Target, a DUF5069 domain-containing protein: MSTDPFPRTPYDQLHGLVYLPRLLDKIRLHAAHRLPEDYISNLGHPEKMDGFCLRFLGIEYQQLVAYVTSGATDEEIWAWTLKEGQIHSKEEILLWNEYMRKYGWRDQASKTLRRRLQEGGYGDRSDIQTFFDFLDLDEGREVLQSRE

Starting binder: GYSKAEMRDRVDRLFIATRVAQELKAAGESLEDAKARAKAFGLALDPLDLEMIEEGYNAKPKHKGDDVESPNELDAWDFMEIALALVRKLVAAQ

Modelled complex:
Amino acid sequence: MSTDPFPRTPYDQLHGLVYLPRLLDKIRLHAAHRLPEDYISNLGHPEKMDGFCLRFLGIEYQQLVAYVTSGATDEEIWAWTLKEGQIHSKEEILLWNEYMRKYGWRDQASKTLRRRLQEGGYGDRSDIQTFFDFLDLDEGREVLQSRE
Amino acid sequence: GYSKAEMRDRVDRLFIATRVAQELKAAGESLEDAKARAKAFGLALDPLDLEMIEEGYNAKPKHKGDDVESPNELDAWDFMEIALALVRKLVAAQ
């Protein structure tokens, strides 16, 4: 029986923005020494989804880490991002959400996704076509057939 | 504003248009020829789609993404920046 928690699904939203809850959980789990070892090299990585989220919000990773590890709640972090980062319209948030949900599907990242699926023992799962679904699969969550 | 379904369609069209534009640029075709070919691939291109083709044609890689295979290929964040700039123009025009 596994006792190690995973971060929230990348589909979870904070104020309508996908992925951010997962990023916060990864920082919290790492500070608590509970983040799986395989995840540590990707934390805040500027060329991966953590980095995309930081750049979209216009915030610096180490400042986020300092605030999260001081005990800030999700709501306090969101308020901080509005104050220190870039404010986005409803349309920009919708664009971010759809872009991130489709990441890996018939794009420049598809080859990397297929490699990660093979490395994880999921090479026969041709139905997994996005990084969001890969993460849910690999972390033991149910992969839903469609998302809104 | 855009619905979720409209934004999904917009994102799909953005990726197709900018990828086609980049491929045609690499093949040495002019921007006007790239626009014409993109129209042939998508029967109902609107003015935003055409602007995305132009932005994709003129775009230069700014980031070294793990997901690109050649030095001139746009990475995931390059596409996101183009899309954001155009959505901002749309919001400002309303």

All structures and binding changes here are computational predictions, not observations.

## Round 1

Q: Is my colleague correct that changing binder methionine 7 to glutamine and tryptophan 77 to leucine weakens binding?

A: Yes, predicted binding is far weaker, so the starting binder remains the reference. Met7 rests against target Leu94, Leu95 and Glu98, and Trp77 against target Phe52, Arg55 and Phe56. The variant cannot be placed reliably, perhaps because hydrophobic packing is lost.

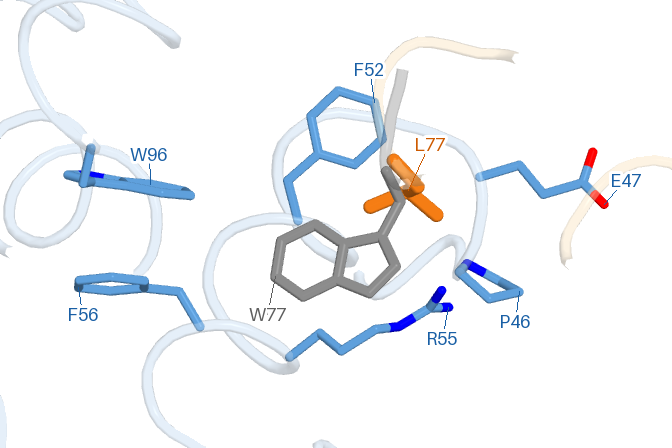
Tryptophan 77 (gray) to leucine (orange), with target residues including Phe52, Arg55 and Phe56 (blue). In every panel, a dashed line is a polar contact in that particular model; the text follows the consensus of the predictions, so the two can differ.

## Round 2

Q: After changing leucine 14 to phenylalanine, how well does the binder bind?

A: Far better, by prediction, making this the reference. Neither side chain, in helix 1, touches the target steadily. Neighboring Phe15 gains contacts with target Lys102 and Trp105, suggesting an indirect effect.

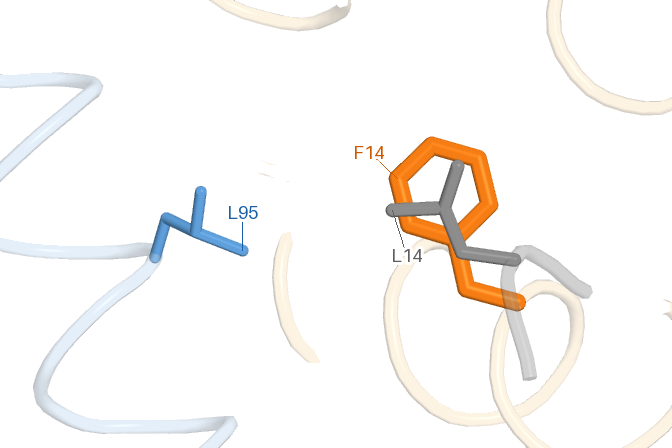
Leucine 14 to phenylalanine, with target Leu95.

## Round 3

Q: Would changing glycine 1 to asparagine and phenylalanine 15 to glutamate give me a better binder?

A: No, a far worse one is predicted, and the reference stays. Gly1 only grazes the target, whereas Phe15 nestles against target Tyr99, Lys102, Trp105 and Asp107. The variant's placement is uncertain, but a carboxylate probably suits this partly aromatic patch poorly.

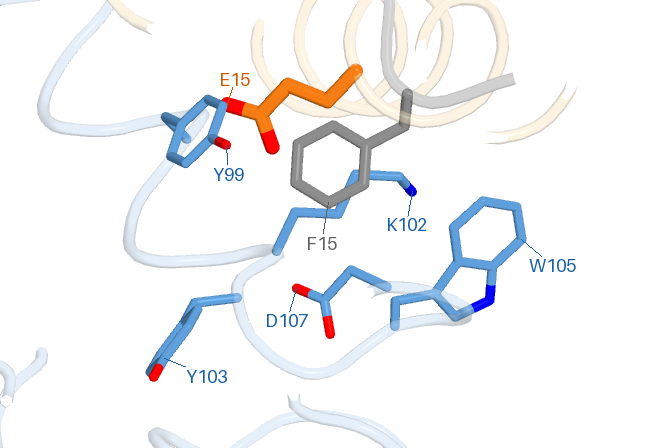
Phenylalanine 15 to glutamate, overlaid on the earlier pose, with target Tyr99, Lys102 and Trp105.

## Round 4

Q: Does changing valine 11 to glycine gain or lose affinity?

A: Predicted affinity drops sharply, so the reference stands. Val11 lies against target Glu98 and Tyr99. No dependable bound arrangement emerges with glycine, which may leave a gap and loosen helix 1.

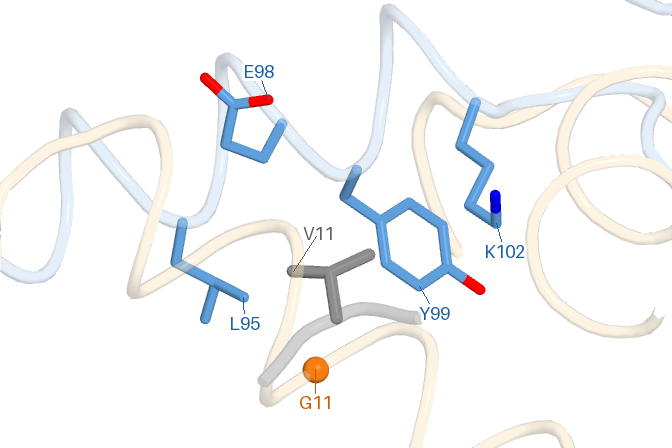
Valine 11 to glycine, overlaid on the earlier pose, with target Glu98 and Tyr99.

## Round 5

Q: With serine 3 to leucine and glycine 65 to glutamate, can the variant out-bind the reference?

A: No, its modelled binding falls short, and neither change is kept. Both loop positions are peripheral: residue 3 still brushes target Leu94, while residue 65 loses faint contact with target Glu47. Packing lost elsewhere, including binder Ile16 against target Trp105, may contribute.

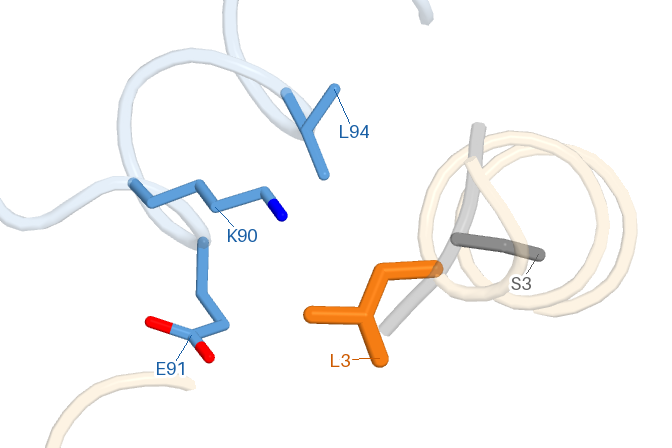
Serine 3 to leucine, with target Lys90, Glu91 and Leu94.

## Round 6

Q: Do glutamate 73 to aspartate and tryptophan 77 to histidine leave binding better or worse?

A: Far worse, as computed, so the reference holds. Loop residue 73 stops grazing target Gln108. In helix 4, His77 retains target Phe52 and Arg55 and hydrogen-bonds to the target's Pro46 backbone, but misses Phe56. Tryptophan's larger ring probably covers this patch better.

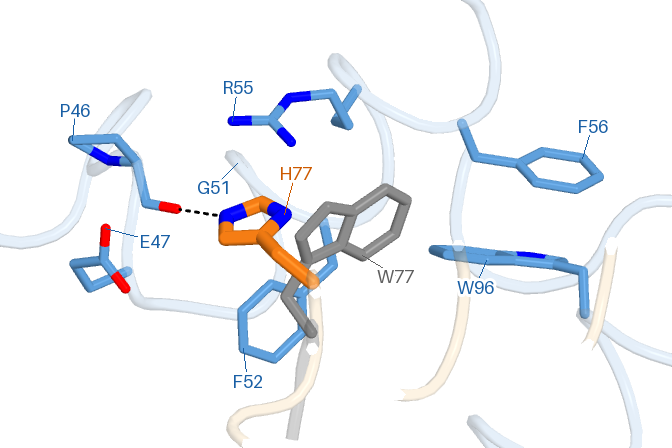
Tryptophan 77 to histidine, with target Pro46, Phe52, Arg55 and Phe56.

## Round 7

Q: Is my colleague correct that arginine 10 to phenylalanine with phenylalanine 79 to arginine weakens binding?

A: No, predicted binding strengthens, and this becomes the reference. Arg10 has no steady partner, whereas Phe10 meets hydrophobic target Leu95. Residue 79 trades target Tyr99 for contact with Asp107 and a hydrogen bond to Gln108. Both new side chains seem matched to their surroundings, so either could be responsible.

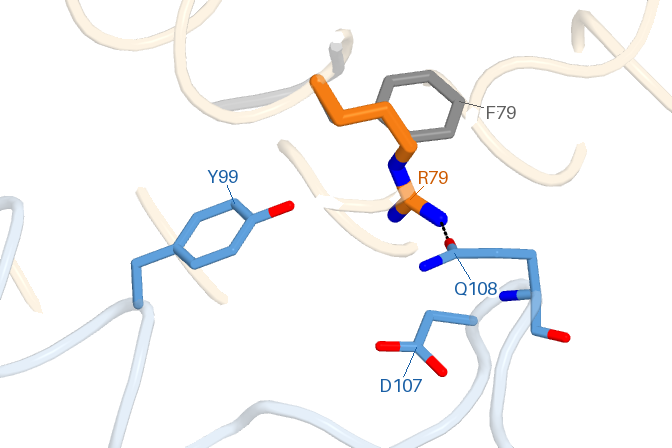
Phenylalanine 79 to arginine, with target Tyr99, Asp107 and Gln108.

## Round 8

Q: After tyrosine 2 to leucine, isoleucine 16 to leucine and histidine 63 to serine, how well does it bind?

A: Less well, by prediction, leaving the reference unchanged. Residue 2 stays marginal, and residue 63 switches its hydrogen bond from target Arg55 to Glu47. Leu16 loses isoleucine's contacts with target Trp105 and Arg106, suggesting that shape matters there.

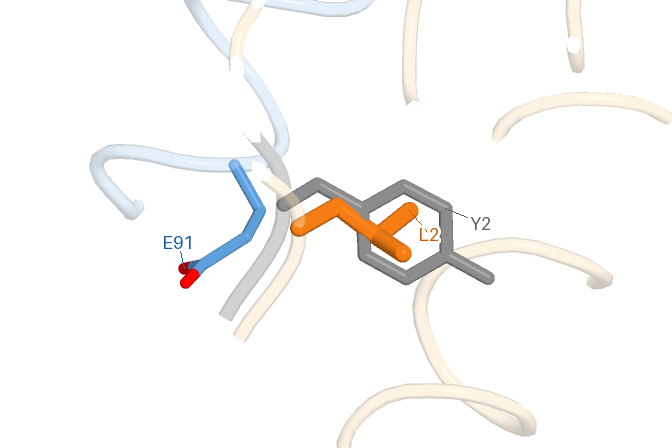
Tyrosine 2 to leucine, with target Glu91.

## Round 9

Q: Would valine 11 to phenylalanine, isoleucine 16 to aspartate and arginine 88 to lysine give me a better binder?

A: No, a worse one is expected, so none is kept. Phe11 adds target Leu95 to valine's contacts but may crowd binder Met7, which loses target Leu95 and Glu98. Asp16 gives up target Trp105 and Arg106, while Lys88 preserves the salt bridge to target Glu92.

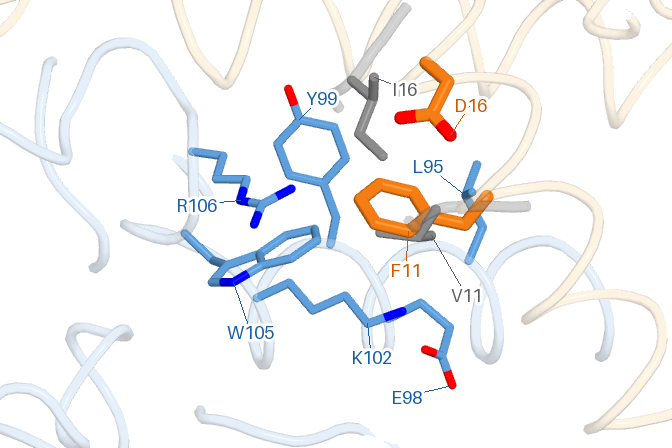
Valine 11 to phenylalanine and isoleucine 16 to aspartate, with target Leu95, Tyr99, Trp105 and Arg106.

## Round 10

Q: With tyrosine 2 to isoleucine, phenylalanine 41 to glutamate and methionine 80 to phenylalanine, does the binder gain or lose affinity?

A: It gains predicted affinity and becomes the reference. Glancing contacts firm up: Ile2 leans on target Glu91, and Glu41, in helix 2, forms a salt bridge with target Arg106. Phe80 keeps target Leu95, Trp96 and Tyr99 and adds Phe56, plausibly suiting this aromatic pocket. The individual contributions are unresolved.

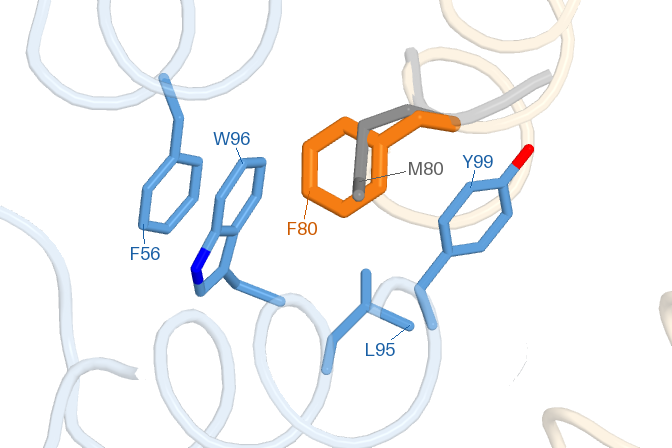
Methionine 80 to phenylalanine, with target Phe56, Leu95, Trp96 and Tyr99.

## Round 11

Q: With valine 11 to glutamate, aspartate 67 to histidine and valine 87 to tyrosine, can it out-bind the reference?

A: No, its computed binding falls far short, and the reference stays. Glu11 loses target Lys102 and puts negative charge beside target Glu98, a likely repulsion. His67 keeps a hydrogen bond to target Thr112 but not Tyr103, and residue 87 shifts from target Leu95 to Glu91 and Glu92.

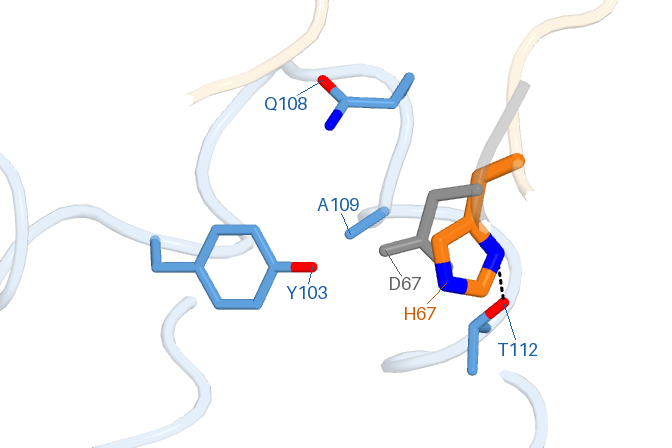
Aspartate 67 to histidine, with target Tyr103, Gln108, Ala109 and Thr112.

## Round 12

Q: Does valine 87 to methionine leave binding better or worse?

A: Neither; predicted binding is about equal, so valine stays. Methionine keeps target Leu95 and reaches Glu91 and Glu92, but binder Ile2 and Arg88 lose packing there, possibly cancelling any benefit.

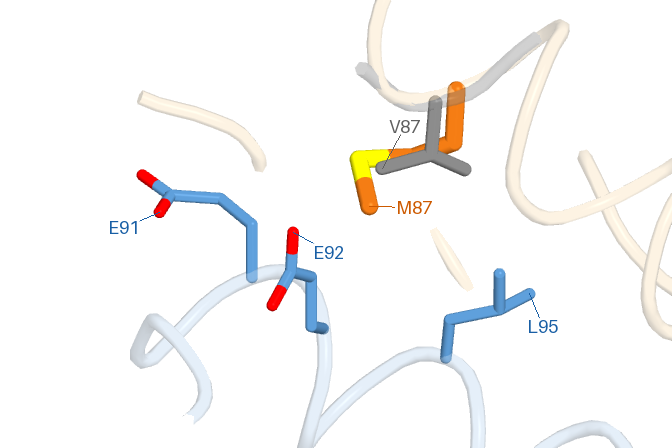
Valine 87 to methionine, with target Glu91, Glu92 and Leu95.

## Round 13

Q: Is my colleague correct that isoleucine 16 to alanine with histidine 63 to serine weakens binding?

A: Yes, modelled binding is weaker, and the reference holds. Ala16 loses target Trp105 and scarcely reaches Arg106, whose salt bridge with binder Glu41 disappears. Ser63 leaves target Arg55 and skims Glu47. Either shortened side chain could explain the decline.

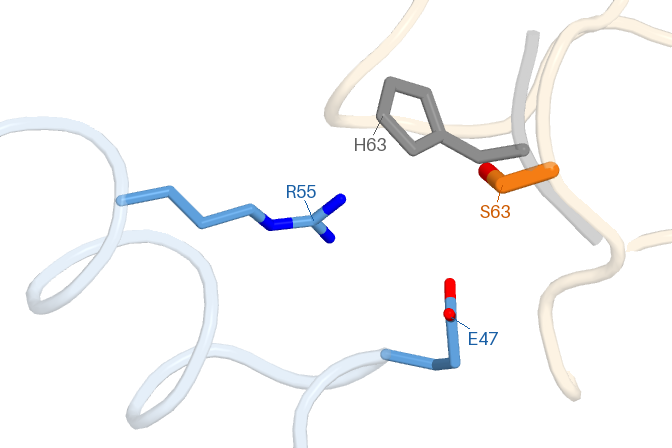
Histidine 63 to serine, with target Glu47 and Arg55.

## Round 14

Q: After aspartate 67 to glutamine, how well does it bind?

A: About as well, by prediction, so aspartate stays. This loop position loses hydrogen bonds to target Tyr103 and Thr112 and packing against Ala109, suggesting that they add little overall.

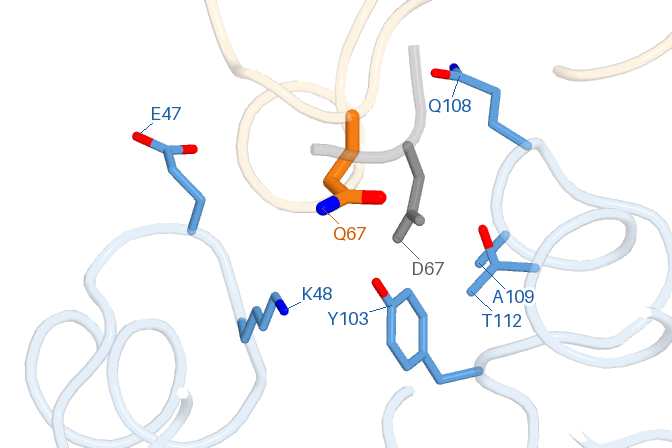
Aspartate 67 to glutamine, with target Glu47, Tyr103, Gln108 and Thr112.

## Round 15

Q: Would lysine 4 to arginine, arginine 19 to proline and leucine 84 to isoleucine give me a better binder?

A: No, a roughly equivalent one is predicted, and the reference remains. Residue 4 moves its salt bridge from target Glu148 to Glu98, while binder Arg8 loses its own. Pro19 largely releases target Arg106, and Ile84 retains target Glu92 and Leu95. These positions appear tolerant.

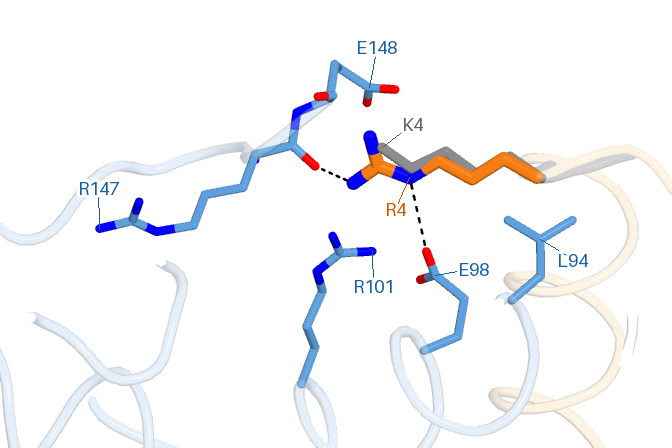
Lysine 4 to arginine, with target Leu94, Glu98, Arg101 and Glu148.

## Round 16

Q: With lysine 4 to glycine, glutamate 41 to asparagine and leucine 84 to aspartate, does it gain or lose affinity?

A: Neither; computed affinity is similar, so none is kept. Gly4 sheds both a salt bridge to target Glu148 and possible repulsion from target Arg101. Asn41 holds target Arg106 by a hydrogen bond instead of a salt bridge. Asp84 retains target Glu92 and Leu95, despite sharing Glu92's charge.

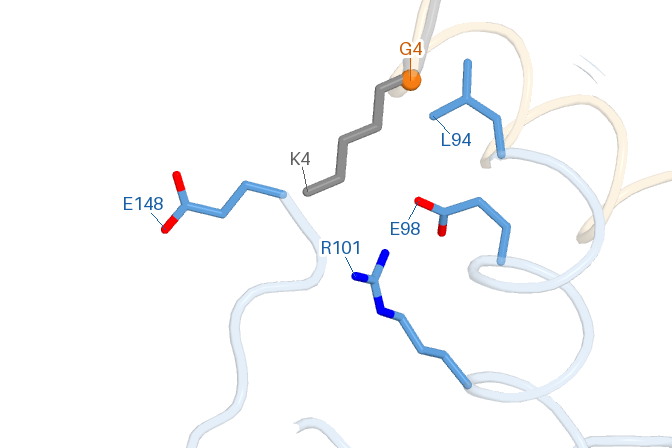
Lysine 4 to glycine, with target Leu94, Glu98, Arg101 and Glu148.

## What the predictions favor

The best design, predicted to bind far better than the start, comes from round 10: GISKAEMRDFVDRFFIATRVAQELKAAGESLEDAKARAKAEGLALDPLDLEMIEEGYNAKPKHKGDDVESPNELDAWDRFEIALALVRKLVAAQ

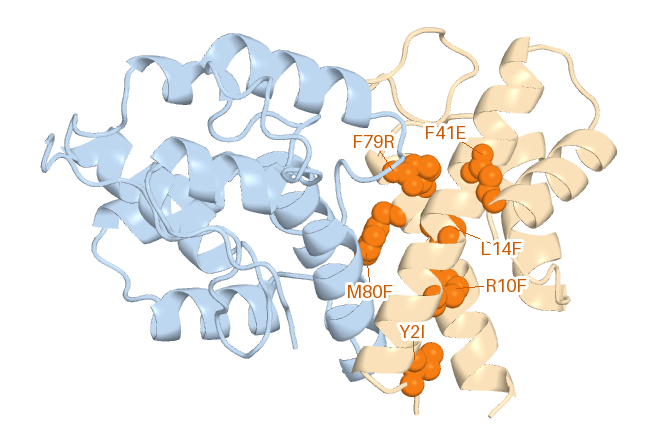
The final complex, with the target pale blue, the binder pale orange and side chains differing from the start as orange spheres.

Binder helices 1 and 4 carry most of the interface. In helix 1, the predictions favor aromatic Phe14, compact Val11 against target Glu98 and Tyr99, and Phe15 and branched Ile16 beside target Trp105, with Met7 and Phe10 covering target Leu95. In helix 4, they favor large aromatics at 77 and 80 around target Phe56, and arginine at 79 near target Asp107 and Gln108. Only the preferences at 11 and 14 rest on single changes.

Ile2 and Glu41 are also carried forward, though binder positions 4, 19, 41, 67, 84 and 87 accept some substitutions. The predictions argue against glycine at 11, acidic residues at 11, 15 or 16, and smaller side chains at 16 or 77.